# Fitting a minibinder to a glycine cleavage H protein

This site poses a problem of mixed chemistry. Exposed aromatic and aliphatic side chains lie among acidic and basic ones, so a binder must cover greasy surface while accommodating charges that would otherwise face water. The target is a probable glycine cleavage system H protein from Sulfolobaceae, and the binder is an 82-residue minibinder. All structures and binding outcomes here are computed rather than measured.

Target sequence: MAEVYGFKFPEDLLYDAEKHVWAKLENGNVITLGITDLGQYMIGRIFAVEPKEIGAKINSRTPVFTLESAKWVGKFRFPVEGEVIDVNKELIDHPEKINEDPYNAWIVKIKVEKIPQNFKPFSEVKSYFEKEGERIAKR

Starting binder: DREIIREIVEALLEILERIARPLYRARYYLRERGAEGALAEILAAVSYALRIVSRALRRLRRFRRREFGPYEDEFEEDDDDD

Modelled complex:
Amino acid sequence: MAEVYGFKFPEDLLYDAEKHVWAKLENGNVITLGITDLGQYMIGRIFAVEPKEIGAKINSRTPVFTLESAKWVGKFRFPVEGEVIDVNKELIDHPEKINEDPYNAWIVKIKVEKIPQNFKPFSEVKSYFEKEGERIAKR
Amino acid sequence: DREIIREIVEALLEILERIARPLYRARYYLRERGAEGALAEILAAVSYALRIVSRALRRLRRFRRREFGPYEDEFEEDDDDD
């Protein structure tokens, strides 16, 4: 478990750093998506999560899920083609679990044609998170 | 007074959040179920209500950021108003 300015980053996950999204590669070309510890801090308290429905087809223009907090709404798109195969319904009812336990509060699982290249190992994006953490720590 | 305006804006944001949360939940389950007939009419009404609430939230967030904000531009909103 890596740590950057008090924010935790499991080293066995992949990251879309600018979107603050983690990805876990599963068997069968399935990826599980969630929000990073730093991401949930920056977003603030999340009051709504709206993933695409199970069975929905997705492409690079399809928001896979939407988050809303008091500060903003964000639609999350990824350069993938695939299908939503599972949704964490606990987050439909209790979206604040993303703030409380971000690496266990997975949002969706998608089956993809190819593993997307926007998700990088932590070592490749560590400097981005260090820069962001430094900005927040100086506030 | 600035403090009174800030308190009103924060109260309105809190109220709108509490309205939006069950509407988002309802919209999700109606879509998952595949709404037809009367349920499709309810889904349309929920979606309309969310559009209104979301526009109000966006206006108030923008106003708060402009008038009272410390620097808070970590995430951009990517919804456009129609």
């Amino acid at each position: 478990m890596a740590e950057v300015y008090g924010f935790k980053f499991p080293e066995d996950l992949l990251y879309d750093a600018e979107k603050h999204v983690w990805a876990k590669l599963e068997n069968g070309n399935v990826i599980t998506l969630g929000i990073t510890d730093l991401g949930q801090y920056m977003i603030g308290r999340i009051f709504a999560v709206e993933p695409k429905e199970i069975g929905a087809k997705i492409n690079s223009r399809t928001p896979v899920f939407t988050l809303e907090s008091a500060k903003w709404v964000g639609k999350f798109r990824f350069p993938v083609e695939g299908e939503v195969i599972d949704v964490n319904k606990e987050l439909i009812d209790h979206p604040e679990k993303i703030n409380e336990d971000p690496y266990n509060a997975w949002i969706v699982k998608i089956k993809v044609e190819k593993i997307p290249q926007n998700f990088k190992p932590f070592s490749e994006v560590k400097s981005y998170f260090e820069k962001e953490g430094e900005r927040i720590a100086k506030r | 007074d600035r403090e009174i305006i800030r308190e009103i804006v924060e109260a309105l944001l809190e109220i709108l959040e509490r309205i939006a949360r069950p509407l988002y939940r309802a919209r999700y389950y109606l879509r998952e179920r595949g709404a037809e007939g009367a349920l499709a009419e309810i889904l349309a009404a929920v979606s309309y209500a969310l559009r209104i609430v979301s526009r109000a939230l966006r206006r108030l967030r923008r106003f708060r950021r402009r008038e009272f904000g410390p620097y808070e531009d970590e995430f951009e909103e990517d919804d456009d108003d129609d």

In the starting model, binder helix 1 runs across target F47, E50 and I92. Helix 2 meets the target segment from E68 to W72, and an acidic tail loop reaches target H20, M42 and I43. Each design is made from the running best and compared with it.

## The two helices and the tail

The first design modifies the binder through Y24→F and R61→K, and its predicted affinity holds steady. On helix 1, phenylalanine keeps the tyrosine's contacts with target A48, E50 and E68, but has no hydroxyl to hydrogen-bond with E68. On helix 2, lysine still reaches target K71 and the S69 backbone, while giving up the arginine's salt bridge to E68 and its contacts with A70 and W72. Retaining a ring and a positive charge may be enough here. The starting design remains the running best.

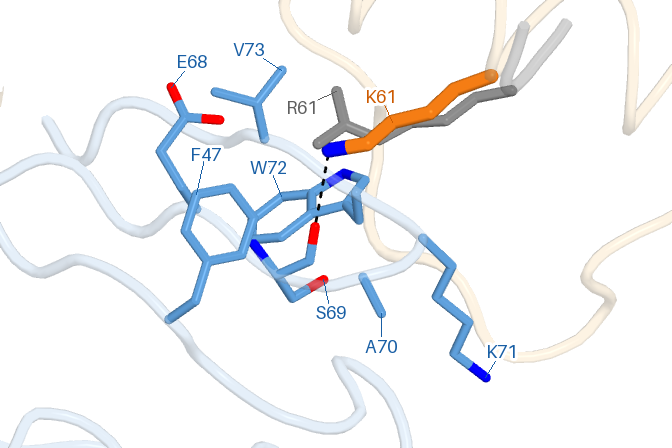
R61→K near target E68, S69, A70 and K71, with the old side chain in gray, the new one in orange and target residues in blue. Here and below, any dashes link polar atoms that lie close in one sampled model; the discussion ignores those that don't recur across predictions.

F75→M, in the tail, is predicted to be strongly unfavorable for binding. The phenylalanine nestles against target H20, I43 and W72, whereas the methionine variant cannot be placed reliably on the target. Both side chains are hydrophobic, which suggests that this patch needs the broad, rigid face of a ring. F75 stays.

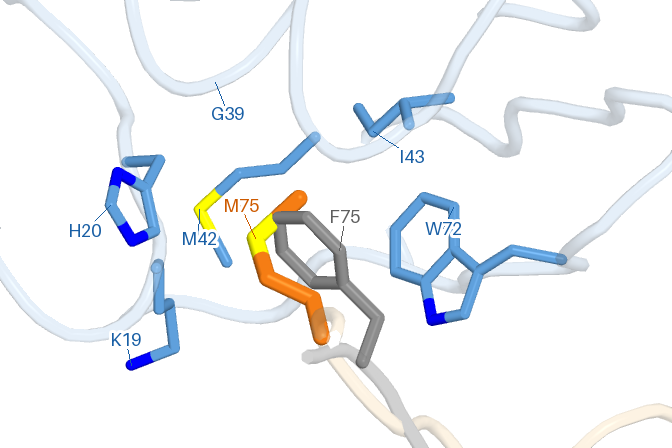
F75→M among target H20, M42, I43 and W72.

The variant combining R27→V and R31→F may well bind far less tightly than the running best, by prediction. Both helix 1 arginines form salt bridges with target E50, and binder R31 also touches target E53. With nonpolar replacements, no convincing complex emerges. Lost charge pairing is a plausible cause, though neither mutation can be blamed individually, and both are dropped.

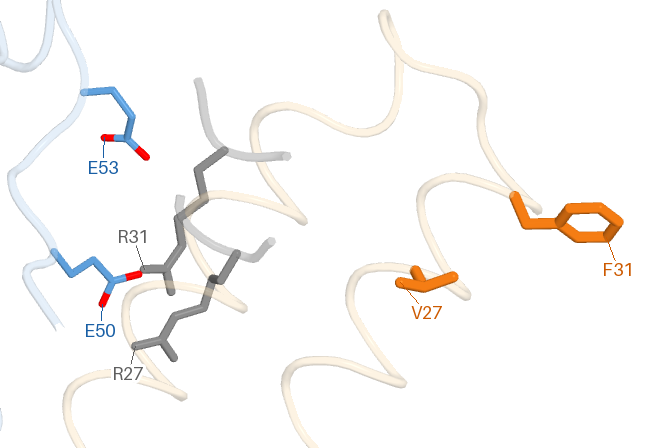
R27→V and R31→F near target E50 and E53, with the variant laid onto the earlier design's pose.

The I4→L and L57→M substitutions are together about neutral for modelled affinity. Position 4, on helix 1, makes no lasting target contact with either side chain. On helix 2, L57 only grazes target F47 and E68, while methionine rests against F47. Nearby, binder Y24 gains target F47 but loses its packing against E68, and binder E17 and R21 each lose some packing too. These exchanges may cancel, and neither mutation is kept.

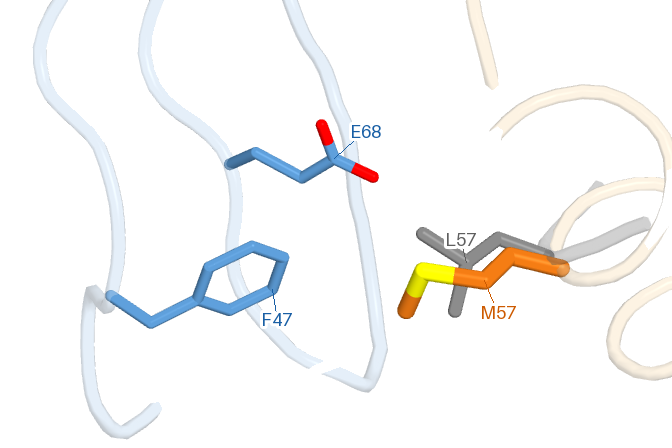
L57→M beside target F47 and E68.

## The tail near target W72 and V73

For the E76→L variant, computed affinity seems about the same as that of the running best. The glutamate skims target W72 and V73, whereas leucine lies against W72 and hydrogen-bonds to it through the backbone. Binder R21 meanwhile loses contact with target F47. An added local contact need not improve the whole interface, and E76 stays.

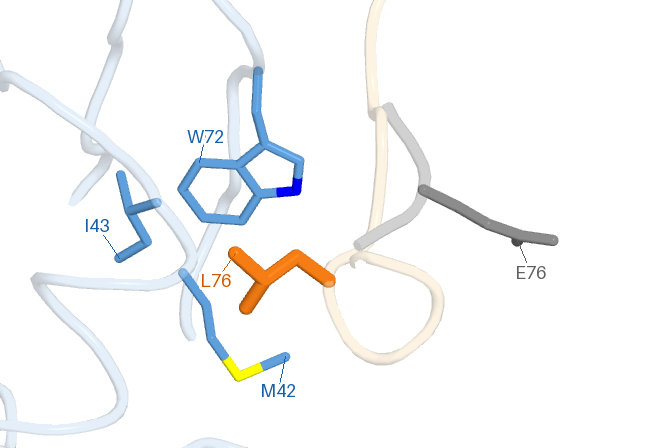
E76→L near target M42, I43 and W72, with the old binder laid onto the new pose.

The next design pairs E77→S with D79→Y, and the predicted consequence is strengthened binding. Position 77 only brushes target W72 and V73, before and after. At position 79, tyrosine settles against target V73, which the aspartate hardly reaches. Binder D73 also gains a salt bridge to target K71 and a contact with Y41, while helix 1 rearranges its packing around target F47.

Covering the valine may help, as may reducing the tail's crowded negative charge, but the two mutations' effects cannot be separated. Both are carried forward in the new running best.

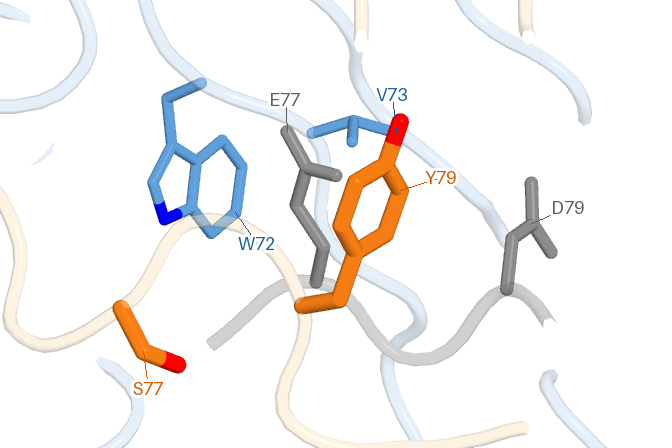
E77→S and D79→Y beside target W72 and V73, with the old binder laid onto the new pose.

Through E74→D the binder's tail is modified again, and predicted affinity falls. Either acid makes only glancing contact with target M42 and R135, so the local contacts explain little. Elsewhere, binder D73 loses its salt bridge to target K71, and binder Y71 and E72 lose packing, although helix 1 gains contacts. The shorter side chain may change how the neighboring tail sits. E74 is retained.

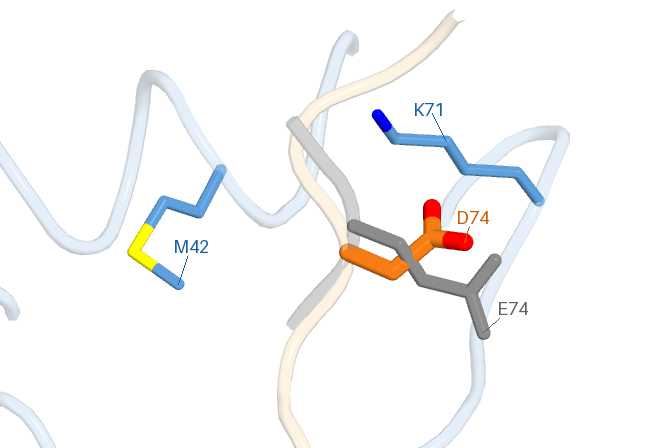
E74→D near target M42 and K71.

## Charged side chains across the interface

R61→Q, on helix 2, is unfavorable for binding in the model. Glutamine preserves the hydrogen bonds to the backbone of target S69 and A70, but loses the salt bridge with E68 and the arginine's packing along that segment. Backbone hydrogen bonds alone seem insufficient. Since lysine is tolerated in the earlier double mutant, a long, positive side chain may matter more than that particular salt bridge. R61 stays.

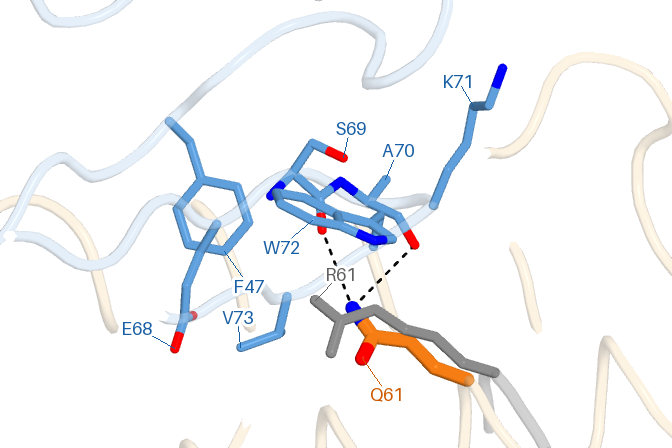
R61→Q against target E68, S69, A70, K71 and W72.

Taken alone, R21→Y on helix 1 may well bind less tightly than the running best, according to the prediction. Tyrosine keeps the contact with target P95 and the hydrogen bond to the D93 backbone. It also reaches target F47 and removes a positive charge from beside target R45. However, the salt bridge with target E96 disappears, and that loss apparently outweighs the gains. The mutation is set aside.

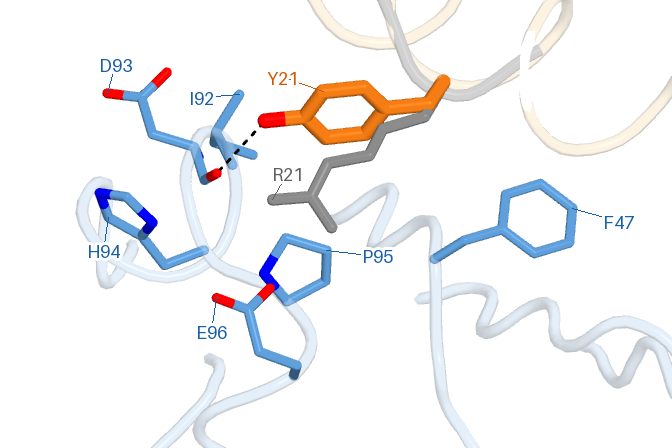
R21→Y near target F47, D93, P95 and E96.

The D73→I substitution in the tail sharply reduces predicted affinity. Aspartate pairs with target K71 and touches Y41, while isoleucine does neither and instead leans on target R139. Contacts gained along helix 1 do not compensate. As with E74→D, a poorer outcome accompanies loss of the K71 salt bridge, suggesting that this pair helps position the tail. D73 is kept.

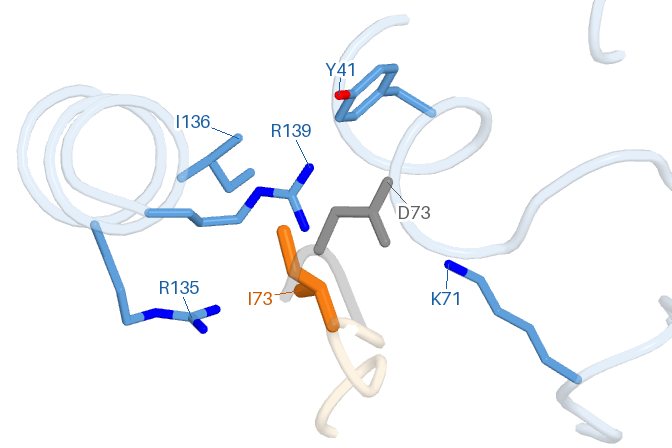
D73→I near target Y41, K71 and R139.

## The helical face from target I92 to E68

For Y28→D on helix 1, modelled affinity appears much lower than that of the running best. The tyrosine lies against target I92, and with aspartate the binder finds no dependable docked position. A short, charged group is probably a poor cover for this hydrophobic surface, since removing its water is costly. Y28 stays.

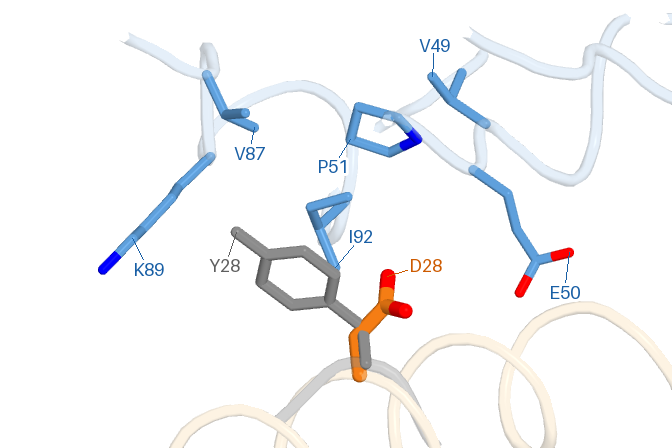
Y28→D near target P51, V87 and I92, with the variant laid onto the earlier design's pose.

With E17→F, also on helix 1, the expected consequence is weakened binding. Glutamate touches target F47 and forms a salt bridge with R45, whereas phenylalanine contacts target F47, A48 and E68. The binder shifts: its E14 now pairs with target R45, its A20 and Y24 leave target F47, and its R21 loses target E96. The bulky ring seems to make room at its neighbors' expense, and it is not kept.

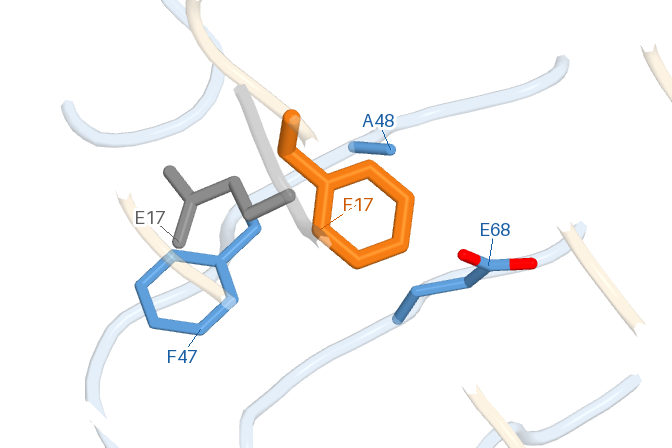
E17→F beside target F47, A48 and E68, with the old binder laid onto the new pose.

Helix 2 is next modified through R61→I, and predicted affinity falls steeply. Arginine pairs with target E68 and hydrogen-bonds to the backbone of S69 and A70, but the isoleucine variant yields no trustworthy arrangement. The series suggests a reason: lysine offers both charge and a hydrogen-bond donor, glutamine only the donor, and isoleucine neither. The running best is unchanged.

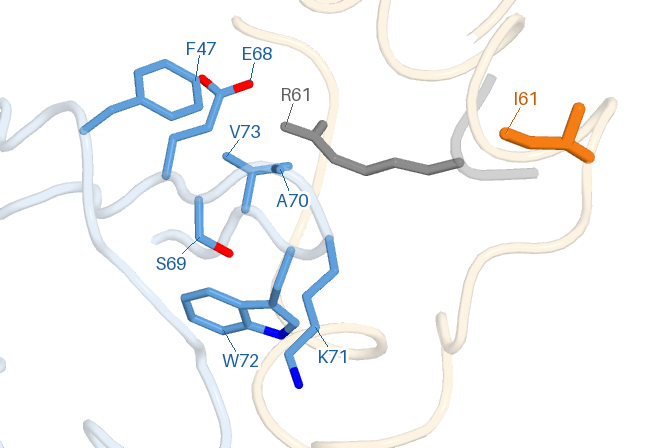
R61→I near target E68, S69, A70 and W72, with the variant laid onto the earlier design's pose.

Together, Y24→K and Y28→R are predicted to be highly unfavorable for binding. Binder Y24 covers target F47, A48 and E50 and hydrogen-bonds to E68, while binder Y28 covers target I92. With both rings gone from helix 1, the model cannot settle on a complex. Flexible cations apparently cannot replace this aromatic packing, even with target acids nearby, though the share due to each mutation is unknown. Both tyrosines remain.

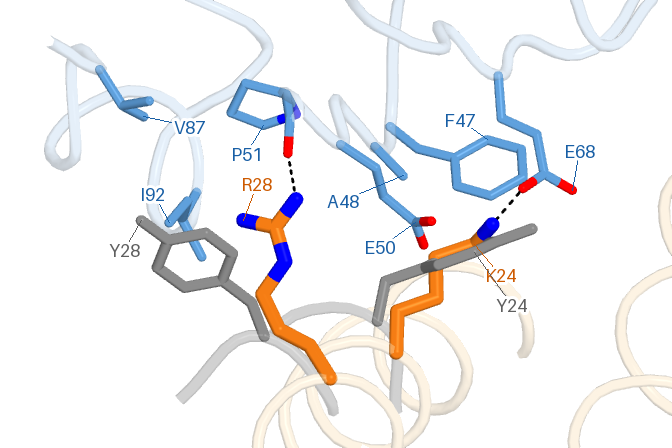
Y24→K and Y28→R across target F47, A48, E50, E68 and I92.

## The interface edges and the surface around target F47

Taken as a pair, E32→M and D78→E may well bind less tightly than the running best, as modelled. On helix 1, methionine still touches target K89 but cannot reproduce the glutamate's salt bridge. Tail position 78 has no persistent target contact with either acid. The lost charge pair is the more visible explanation, but an effect through the tail cannot be excluded. Neither mutation is adopted.

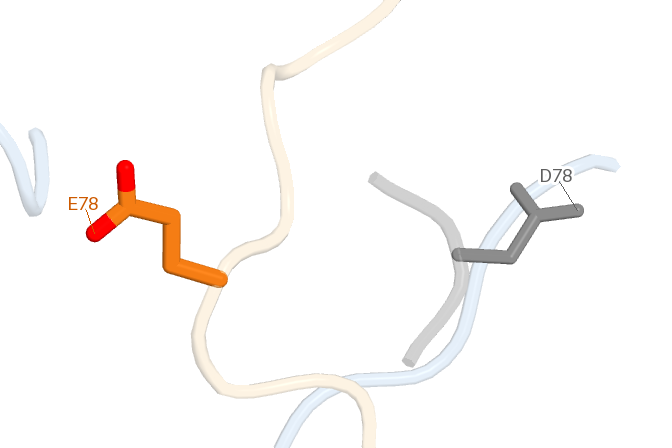
D78→E, with the old binder laid onto the new pose and no target residue close enough to be drawn.

The E17→T substitution on helix 1 enhances predicted affinity. Threonine gives up the salt bridge with target R45, keeps the contact with F47 and adds one with A70. Phenylalanine loses the same salt bridge with the opposite outcome, so size probably makes the difference: a compact side chain can fit this nonpolar spot without displacing its neighbors. This design becomes the running best.

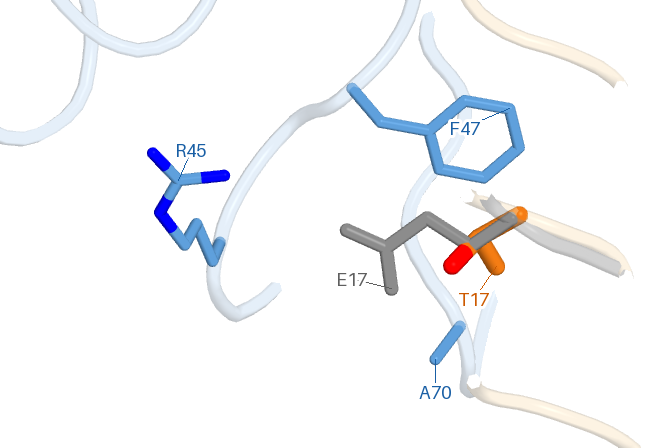
E17→T near target R45, F47 and A70.

For A20→V, a turn farther along helix 1, computed affinity seems far lower than that of the running best. Alanine sits against target F47, and valine touches both F47 and E68. Binder Y24 then trades packing on target F47 for E68, and binder Y28 gains contacts, but binder R25 loses its packing against target D93 and binder Y29 its hydrogen bond there. The branched side chain may wedge the helix out of place, and valine also favors helices less than alanine does. A20 is retained.

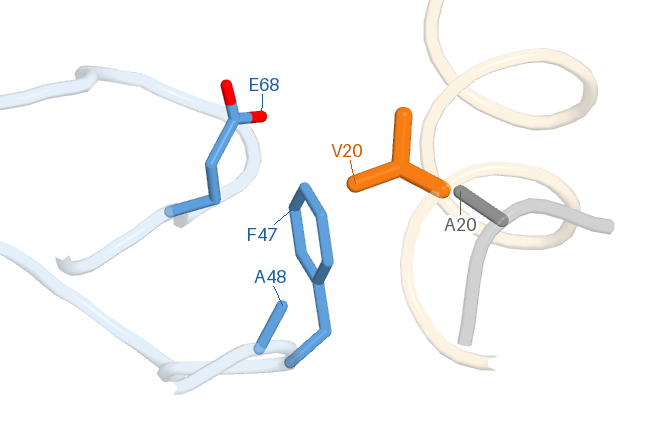
A20→V beside target F47, A48 and E68.

## What this target wants from a binder

The best design overall carries E17→T, E77→S and D79→Y. Its interface is modelled with confidence, and it is predicted to bind far better than the starting design.

Final binder: DREIIREIVEALLEILTRIARPLYRARYYLRERGAEGALAEILAAVSYALRIVSRALRRLRRFRRREFGPYEDEFESDYDDD

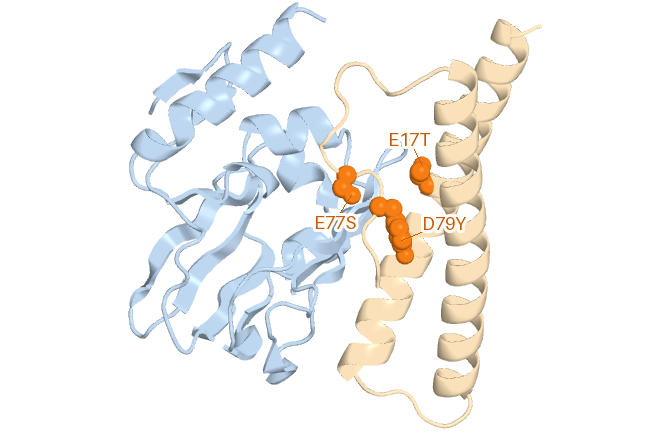
The whole final complex, with the target in pale blue, the binder in pale orange and side chains that differ from the start as orange spheres.

On binder helix 1, the predictions favor compact residues at positions 17 and 20 against target F47, followed by aromatic rings at 24 and 28 over target A48 and I92. Complementary charges surround this packing: binder R21, R25, R27 and E32 pair with target E96, D93, E50 and K89, respectively, although only R21 is tested alone. On helix 2, they favor a long, positive hydrogen-bond donor at position 61, beside target E68 and the S69 backbone.

In the binder's tail, they favor phenylalanine at 75 against target H20, I43 and W72, aspartate at 73 for target K71, and glutamate over aspartate at 74. Serine at 77 and tyrosine at 79 are favored as a pair near target V73.

The predictions argue against adding bulk at binder positions 17 and 20, replacing the interface rings with charged or flexible chains, and making positions 61 or 73 hydrophobic. They favor a new contact only when the surrounding packing and charge pairs largely survive it.